Biochemist: The site on gliding motility protein GldC, from Flavobacteriales, mixes greasy side chains with charged ones and with strand backbone that can hydrogen-bond. How does a nanobody cover the greasy parts while satisfying the polar groups?

The target sequence is: MKDEITKETTITLKVGLDENQVPVDMHWNASDGGGNGKCKAFMLSIWDEVDENTMRIDLWNKEMSVYDMQRFFHQTLLTMSDTFKNATGQENISNDIRKFADEFAKKTELLG

The starting nanobody is: EVQLVESGGGVVQPGRSLRLSCAASGFTIGKYFMHWVRQAPGKGLEWIGNIWPFGEIFDNPSLKSLVTISRDDSTNTLYLQMNSLRAEDTAIYYCARSNTVFNGNPLELITSWGKGTLVTVSS

Modelled complex:
Amino acid sequence: MKDEITKETTITLKVGLDENQVPVDMHWNASDGGGNGKCKAFMLSIWDEVDENTMRIDLWNKEMSVYDMQRFFHQTLLTMSDTFKNATGQENISNDIRKFADEFAKKTELLG
Amino acid sequence: EVQLVESGGGVVQPGRSLRLSCAASGFTIGKYFMHWVRQAPGKGLEWIGNIWPFGEIFDNPSLKSLVTISRDDSTNTLYLQMNSLRAEDTAIYYCARSNTVFNGNPLELITSWGKGTLVTVSS
């Protein structure tokens, strides 16, 4: 069964660069009056269906501290575990990812 | 099979210009981050710059204005234009590919390399 497109939406990442091509100002926007905002960092992963390959664009600005980055990675790991479970139903593997996220938080002292 | 074949190297006089080419096969060049890297005699690898799938070009700041990177998607070819060549530009020049970019050292992300082409700047 072929799906019919009933709605299209656009997500925009604008990256302001200084003369050394370092990110200094980054914004995200969702179309049709959706959310928007400034961000200090993003990690974009895109699965190319032809080459079966993941393209990554990982950028952060100068205001992104080590602590901010550690928190960002910890939250990303937790979300990846949830996404994997929801996408595949493989709870045991999802729990392994979550276990690593907990260990990451302990090693970086995020949870106190 | 992924292949990157550089060409256009050789002996060139100081002050002259040179254009290097990199013919890619086994993949679509416009879907990847493509890099130029060089290695001068007795030195480590020096990243020259890259071009992103979206067409954005990023150069090593220390080489800005000396090099121009471009891509021709119709021929699956990457180019490096070098102007006002100096003796210190003598190096093996490599074409390279990565799936990822980040704010860090681009060399750590490269997974595919060409064999290189030698450029010698000598009178």
């Amino acid at each position: 069964m072929k799906d019919e497109i009933t709605k299209e939406t656009t997500i925009t990442l604008k990256v302001g660069l200084d003369e050394n091509q370092v990110p200094v100002d980054m914004h995200w926007n969702a179309s049709d009056g959706g959310g928007n905002g400034k961000c200090k960092a993003f990690m974009l992963s895109i699965w190319d269906e032809v080459d079966e390959n993941t393209m990554r664009i990982d950028l952060w600005n100068k205001e992104m501290s080590v602590y901010d980055m550690q928190r960002f990675f910890h939250q990303t790991l937790l979300t990846m575990s949830d996404t994997f479970k929801n996408a595949t139903g493989q709870e045991n593997i999802s729990n392994d990812i979550r276990k690593f996220a907990d260990e990451f938080a302990k090693k970086t002292e995020l949870l106190g | 099979e992924v292949q990157l074949v550089e060409s256009g190297g050789g002996v060139v006089q100081p002050g002259r210009s040179l254009r290097l080419s990199c013919a890619a096969s086994g993949f679509t060049i416009g879907k990847y981050f493509m890099h130029w890297v060089r290695q001068a005699p007795g030195k480590g690898l020096e990243w020259i710059g890259n071009i992103w799938p979206f067409g954005e070009i990023f150069d090593n700041p220390s080489l800005k204005s000396l090099v121009t990177i471009s891509r021709d998607d119709s021929t699956n070819t990457l180019y490096l234009q070098m102007n006002s060549l100096r003796a210190e530009d003598t190096a093996i020049y490599y074409c390279a590919r990565s799936n990822t970019v980040f704010n860090g050292n681009p060399l750590e992300l490269i997974t595919s390399w060409g064999k290189g082409t030698l450029v010698t700047v000598s009178s």

Structural biologist: None of these binders has been made or assayed, so structures and outcomes alike are computed. Numbering is sequential along each chain, with no antibody scheme. Each mutant is built on and compared with the best design so far, and only improvements carry forward.

Biochemist: In the binder's CDR1, K31 forms a salt bridge with target D48. Does K31R impair binding?

Structural biologist: No, it improves predicted binding and is kept. Arginine retains the bridge and also reaches target V50, while binder T28 gains hydrogen bonds to target D51. The broader contact probably seats the loop better.

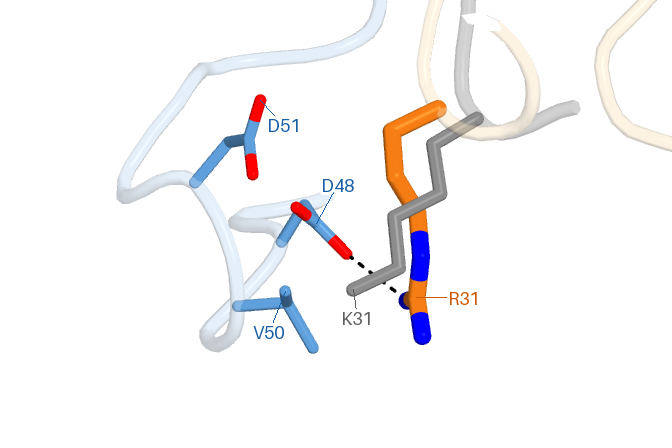
K31R beside target D48, V50 and D51, with the old side chain gray, the new one orange and target residues blue. These views use one predicted model apiece and draw its polar contacts as dashes; only those that persist from model to model count as bonds in the text.

Biochemist: Binder G30 has no steady contact, and F102 in CDR3 rests on target D58 and W60. Tell me if G30S with F102S compromises binding.

Structural biologist: It doesn't; the pair strengthens modelled binding, and both carry forward. S30 still has no steady partner and S102 touches the same residues, so the contacts neither explain the gain nor single out either mutation.

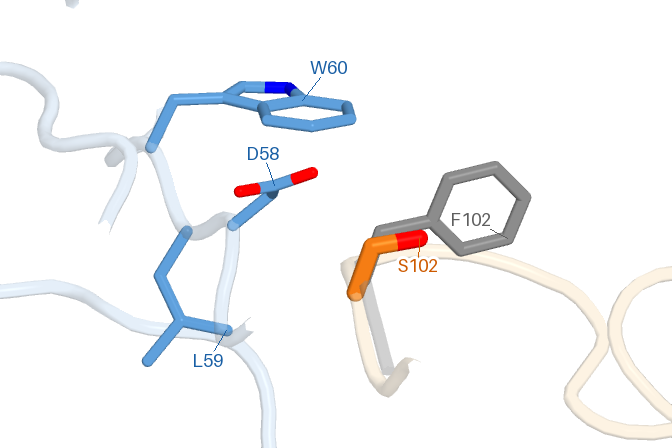
F102S beside target D58, L59 and W60.

Biochemist: Binder R31 now touches target D48, V50 and M55, and D59 in CDR2 hydrogen-bonds through its backbone to target Q21. Does R31K with D59Y leave binding unchanged?

Structural biologist: No, predicted binding goes down. The salt bridge and Q21 bond survive, but lysine lets go of V50 and M55, and binder T28 loses its bonds to target D51. Those losses may outweigh new packing by binder F33 and F54, though D59Y could contribute.

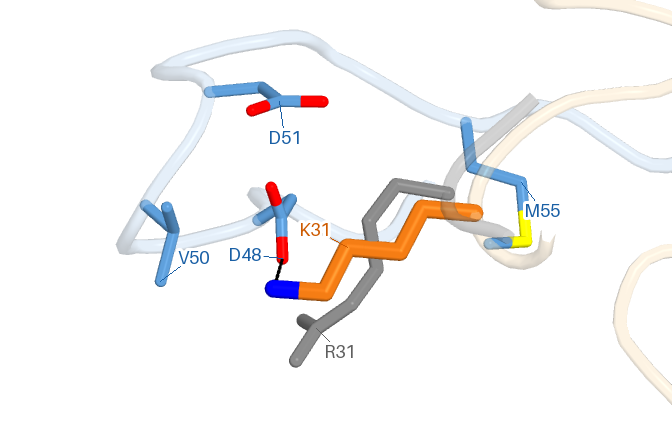
R31K beside target D48, V50, D51 and M55.

Biochemist: Binder T28 in CDR1 hydrogen-bonds to target D51, and T100 in CDR3 lies against target R56. If T28H and T100Q were adopted, would they be worth keeping?

Structural biologist: Yes, computed binding improves, making this the best design so far. H28 keeps the hydrogen bonds and adds packing against target V50 and D51, Q100 stays on R56, and binder F54 meets target I57. The ring's extra surface may help, but neither mutation is assessed alone.

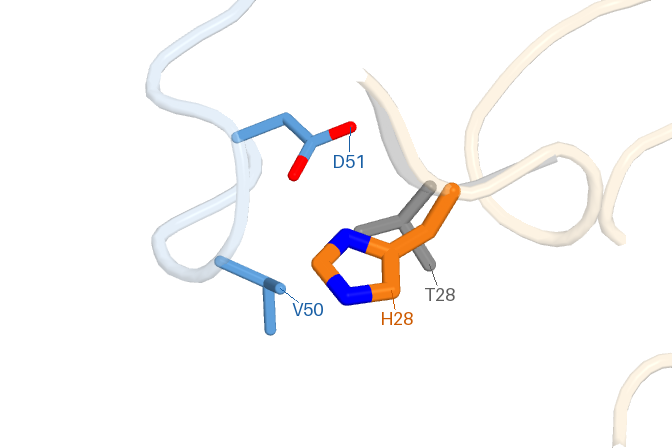
T28H beside target V50 and D51.

Biochemist: Binder N103 in CDR3 sits against target P23 and W60 and hydrogen-bonds to W60's backbone, while binder D59 bonds to target Q21. Does D59Y with N103Q impair binding?

Structural biologist: Yes, predicted binding is severely impaired. Y59 only grazes Q21, though Q103 keeps asparagine's contacts and binder S102 gains a bond to target D58's backbone. The longer amide may fit awkwardly, but the contacts don't account for so large a drop.

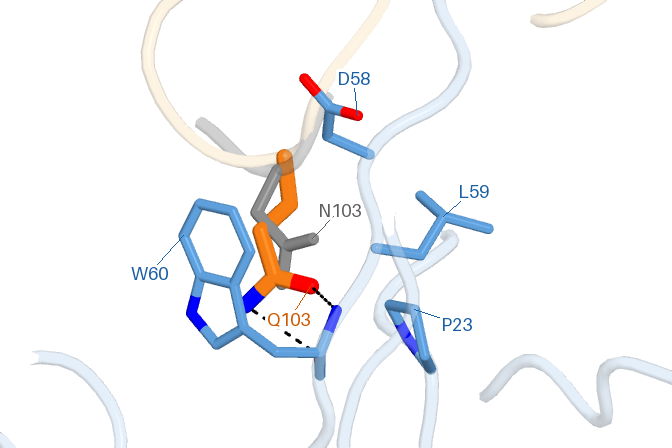
N103Q beside target P23, D58, L59 and W60.

Biochemist: Binder S102 touches target D58 and W60, next to N103's bond to W60. Tell me if S102Y with N103V compromises binding.

Structural biologist: Yes, modelled binding is badly compromised. Y102 keeps the same partners. V103 adds packing with target L59 and a backbone bond to D58, which binder Q100 also bonds to. But valine's side chain cannot hydrogen-bond, and the W60 bond disappears. That loss, tyrosine's bulk or both may be responsible.

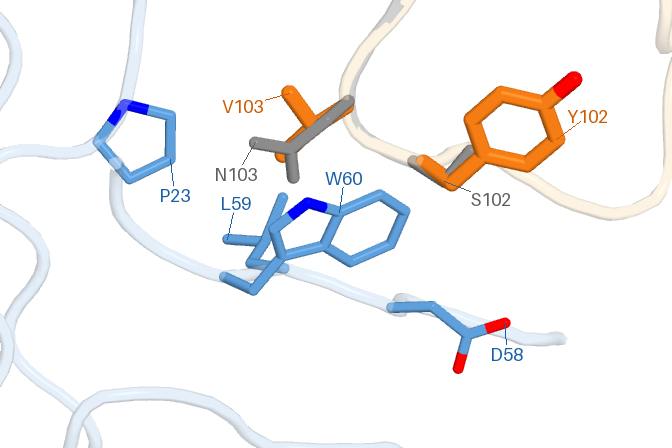
N103V and S102Y beside target P23, D58, L59 and W60.

Biochemist: Binder F33 in CDR1 leans on target I57. Does F33P leave binding unchanged?

Structural biologist: No, predicted binding falls steeply. Proline makes no lasting contact, binder W52 also leaves I57, and binder H28 stops packing against target D51. Removing the ring probably uncovers a hydrophobic patch, and proline may distort the loop too.

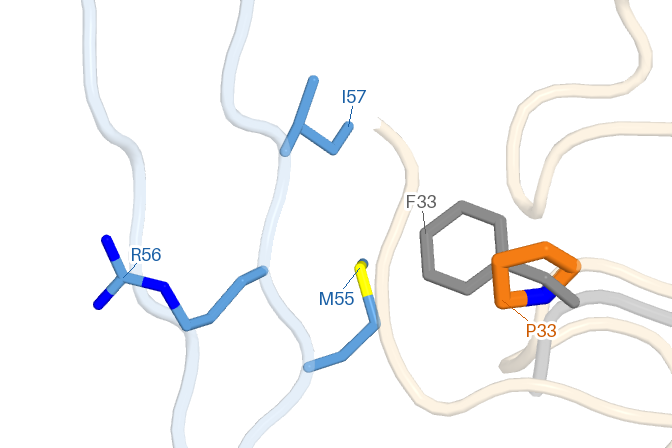
F33P beside target M55, R56 and I57.

Biochemist: Back to binder D59 and its backbone bond to target Q21. Would D59Y alone be worth keeping?

Structural biologist: Not especially; computed binding barely changes. The bond persists, presumably because it needs no particular side chain. This points to R31K and N103Q as the likelier causes of the losses when each is paired with D59Y.

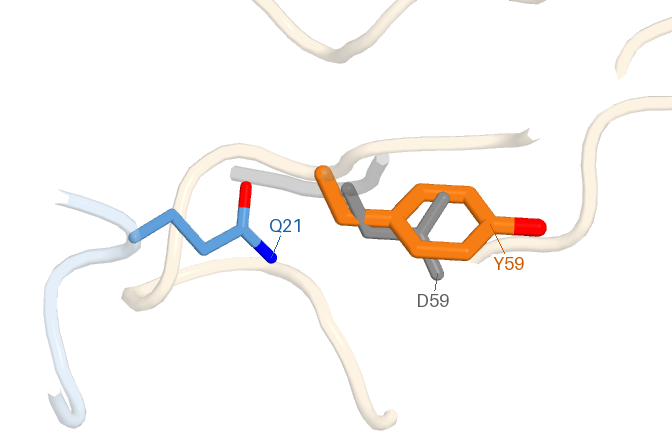
D59Y beside target Q21.

Biochemist: Binder R31 has its salt bridge to target D48 and touches V50 and M55. Does R31V impair binding?

Structural biologist: No; predicted binding is left about intact, and R31 stays. Valine loses the bridge but touches the same residues plus target D51. Since arginine and valine both reach V50 and lysine doesn't, packing seems to matter more than charge here.

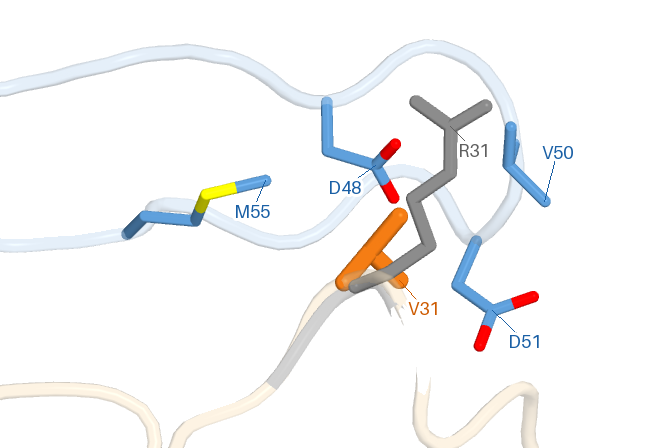
R31V beside target D48, V50, D51 and M55.

Biochemist: Binder N99 in CDR3 hydrogen-bonds to target N53 and T54's backbone, and pairs backbone to backbone with target R56. Tell me if N99H compromises binding.

Structural biologist: No, modelled binding is about the same. Histidine keeps the N53 and R56 bonds and loses the one to T54. Binder R31 gains a backbone bond to N53, which may compensate.

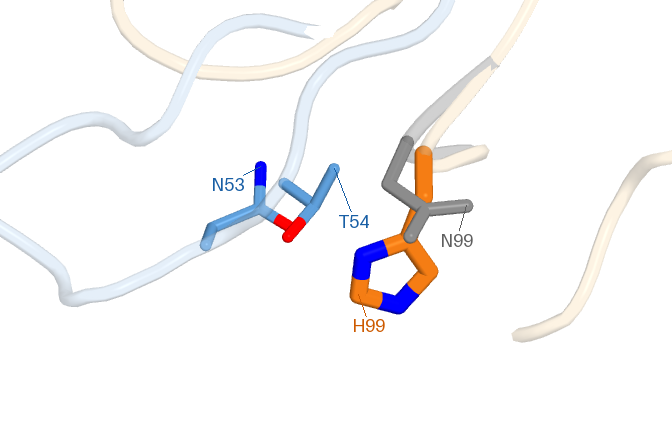
N99H beside target N53 and T54.

Biochemist: With binder D59 bonded to target Q21, and binder N103 to target W60, does D59Y plus N103P leave binding unchanged?

Structural biologist: No, predicted binding drops sharply. The Q21 bond holds, and proline nestles against target P23, L59 and W60, but the W60 hydrogen bond is gone. As D59Y alone is about neutral, the missing amide or proline's rigid backbone is the likely cause.

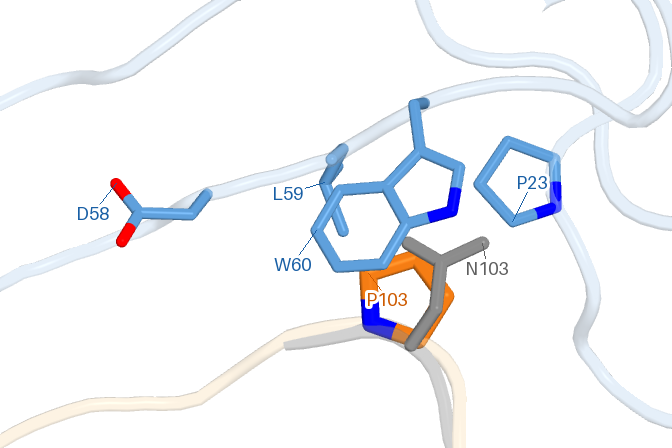
N103P beside target P23, D58, L59 and W60.

Biochemist: Binder F27 in CDR1 only brushes target D51. Would F27H be worth keeping?

Structural biologist: Not especially; expected binding hardly moves. Histidine's contact is just as marginal, so this position probably contributes little directly.

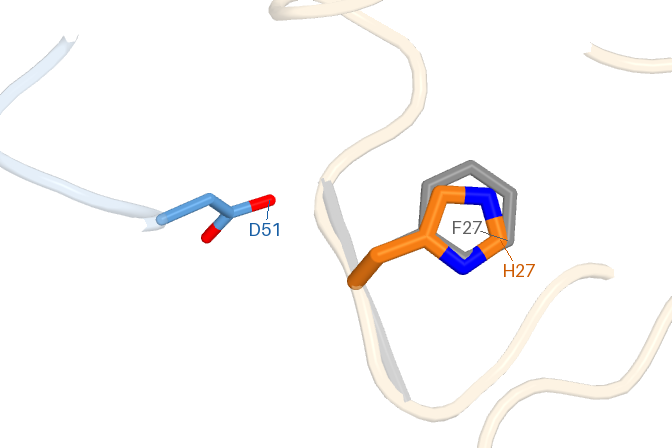
F27H beside target D51.

Biochemist: Binder V101 in CDR3 pairs its backbone with target R56 and D58 and rests on I57, while binder N103 holds target P23 and W60. Does V101N with N103F impair binding?

Structural biologist: Yes, computed binding is greatly impaired. The backbone pairing survives, but N101 loses I57, F103 retains only P23, and binder H28 slips off target V50. Both mutations plausibly mismatch their surroundings: an amide faces a greasy side chain, and a ring replaces a hydrogen-bonding group.

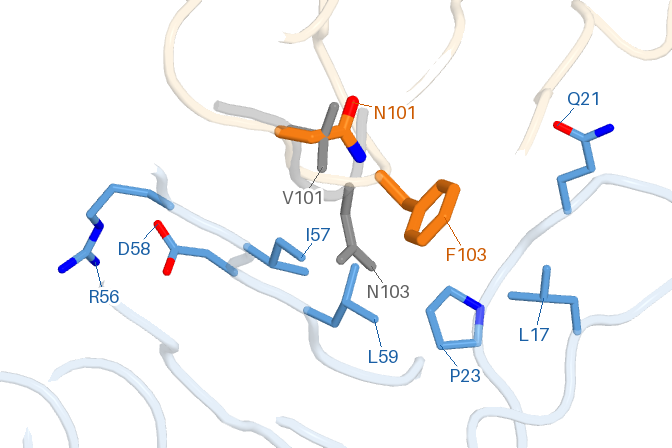
N103F and V101N beside target L17, Q21, P23, R56, I57, D58 and L59.

Biochemist: Binder D59 reaches target Q21 through its backbone. Tell me if D59T compromises binding.

Structural biologist: No, predicted binding is essentially intact, although binder F54 loses touch with target I57. Threonine keeps the Q21 bond, again suggesting that the side chain matters little.

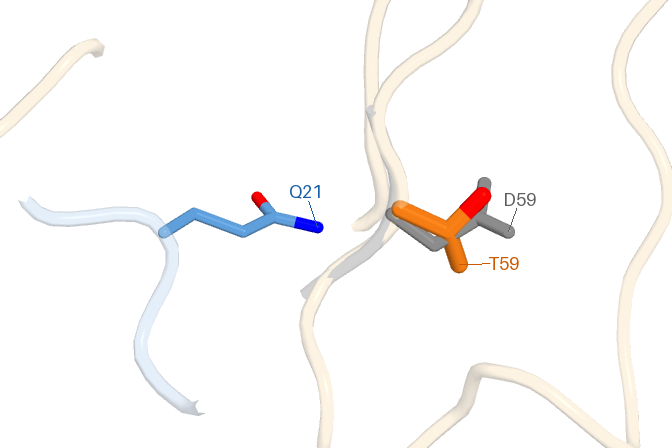
D59T beside target Q21.

Biochemist: Binder V101 covers target I57, and binder N103 bonds to target W60. Does V101A with N103P leave binding unchanged?

Structural biologist: No, modelled binding goes far down. Alanine keeps the backbone pairing but falls short of I57, proline touches target P23, L59 and W60 without the hydrogen bond, and target M55 trades binder R31 for F33. N103P may explain much of this, so alanine's own cost is unclear.

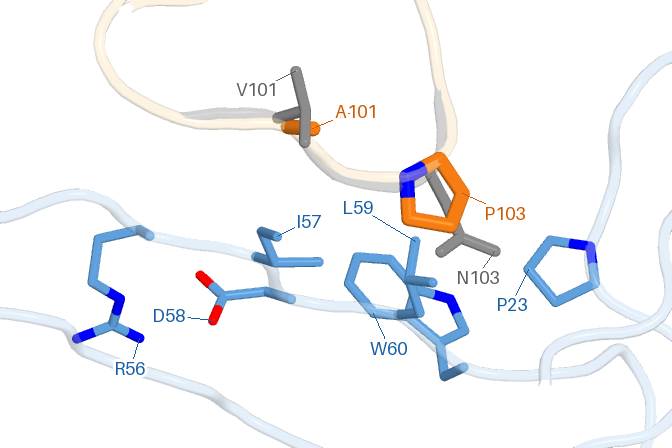
N103P and V101A beside target P23, R56, I57, D58, L59 and W60.

Biochemist: Binder F27 skims target D51, and binder S102 lies against target D58 and W60. Would F27Y with S102F be worth keeping?

Structural biologist: No, predicted binding declines. Both positions keep their partners, so the contacts offer no explanation. Alongside the gain from the mutant carrying F102S, this hints that serine suits position 102 better than a ring, though no mutant isolates it.

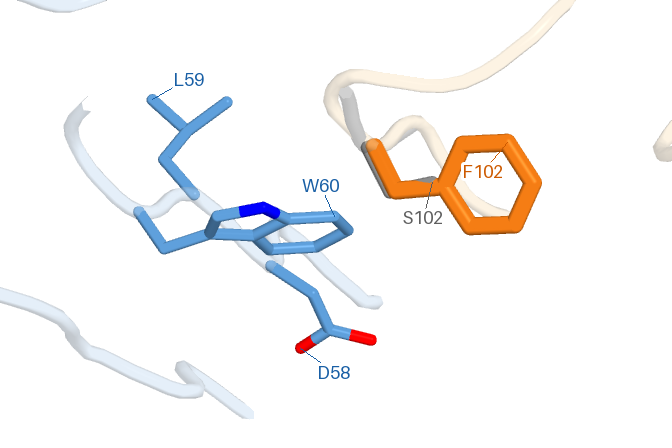
S102F beside target D58, L59 and W60.

Biochemist: Which design comes out best overall?

Structural biologist: The one carrying T28H, G30S, K31R, T100Q and F102S. It is predicted to bind far better than the start, and its interface is modelled with confidence.

Its sequence is: EVQLVESGGGVVQPGRSLRLSCAASGFHISRYFMHWVRQAPGKGLEWIGNIWPFGEIFDNPSLKSLVTISRDDSTNTLYLQMNSLRAEDTAIYYCARSNQVSNGNPLELITSWGKGTLVTVSS

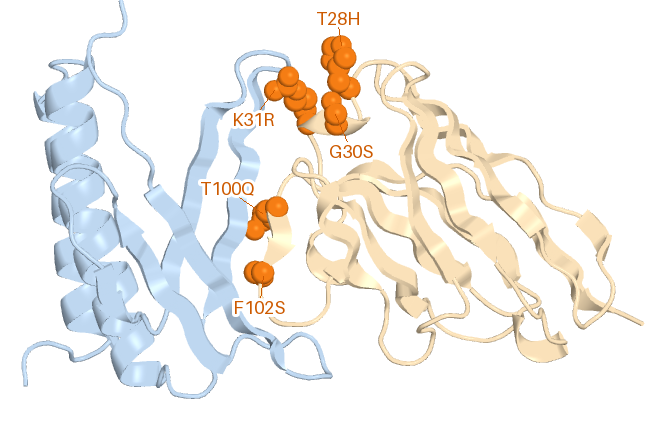
The whole final complex, with the target pale blue, the binder pale orange and side chains that differ from the start as orange spheres.

Biochemist: So what does this target want from a binder?

Structural biologist: The predictions favor a CDR3 whose backbone, at positions 99 and 101, pairs with the target strand at R56 and D58. They favor hydrophobic cover for target I57 from binder F33, W52, F54 and V101. At binder 103 they favor asparagine, a short amide bonded to target W60's backbone. Every mutant replacing it fares far worse, even with glutamine, though each carries a second mutation.

In CDR1, they favor side chains that reach target V50: arginine or valine at 31, and probably histidine at 28, which also hydrogen-bonds to target D51. Binder positions 27, 59 and 99 tolerate the single mutations examined. The predictions argue against proline at binder 33 and against replacing N103, and more tentatively against an aromatic ring at 102 or a smaller or polar side chain at 101.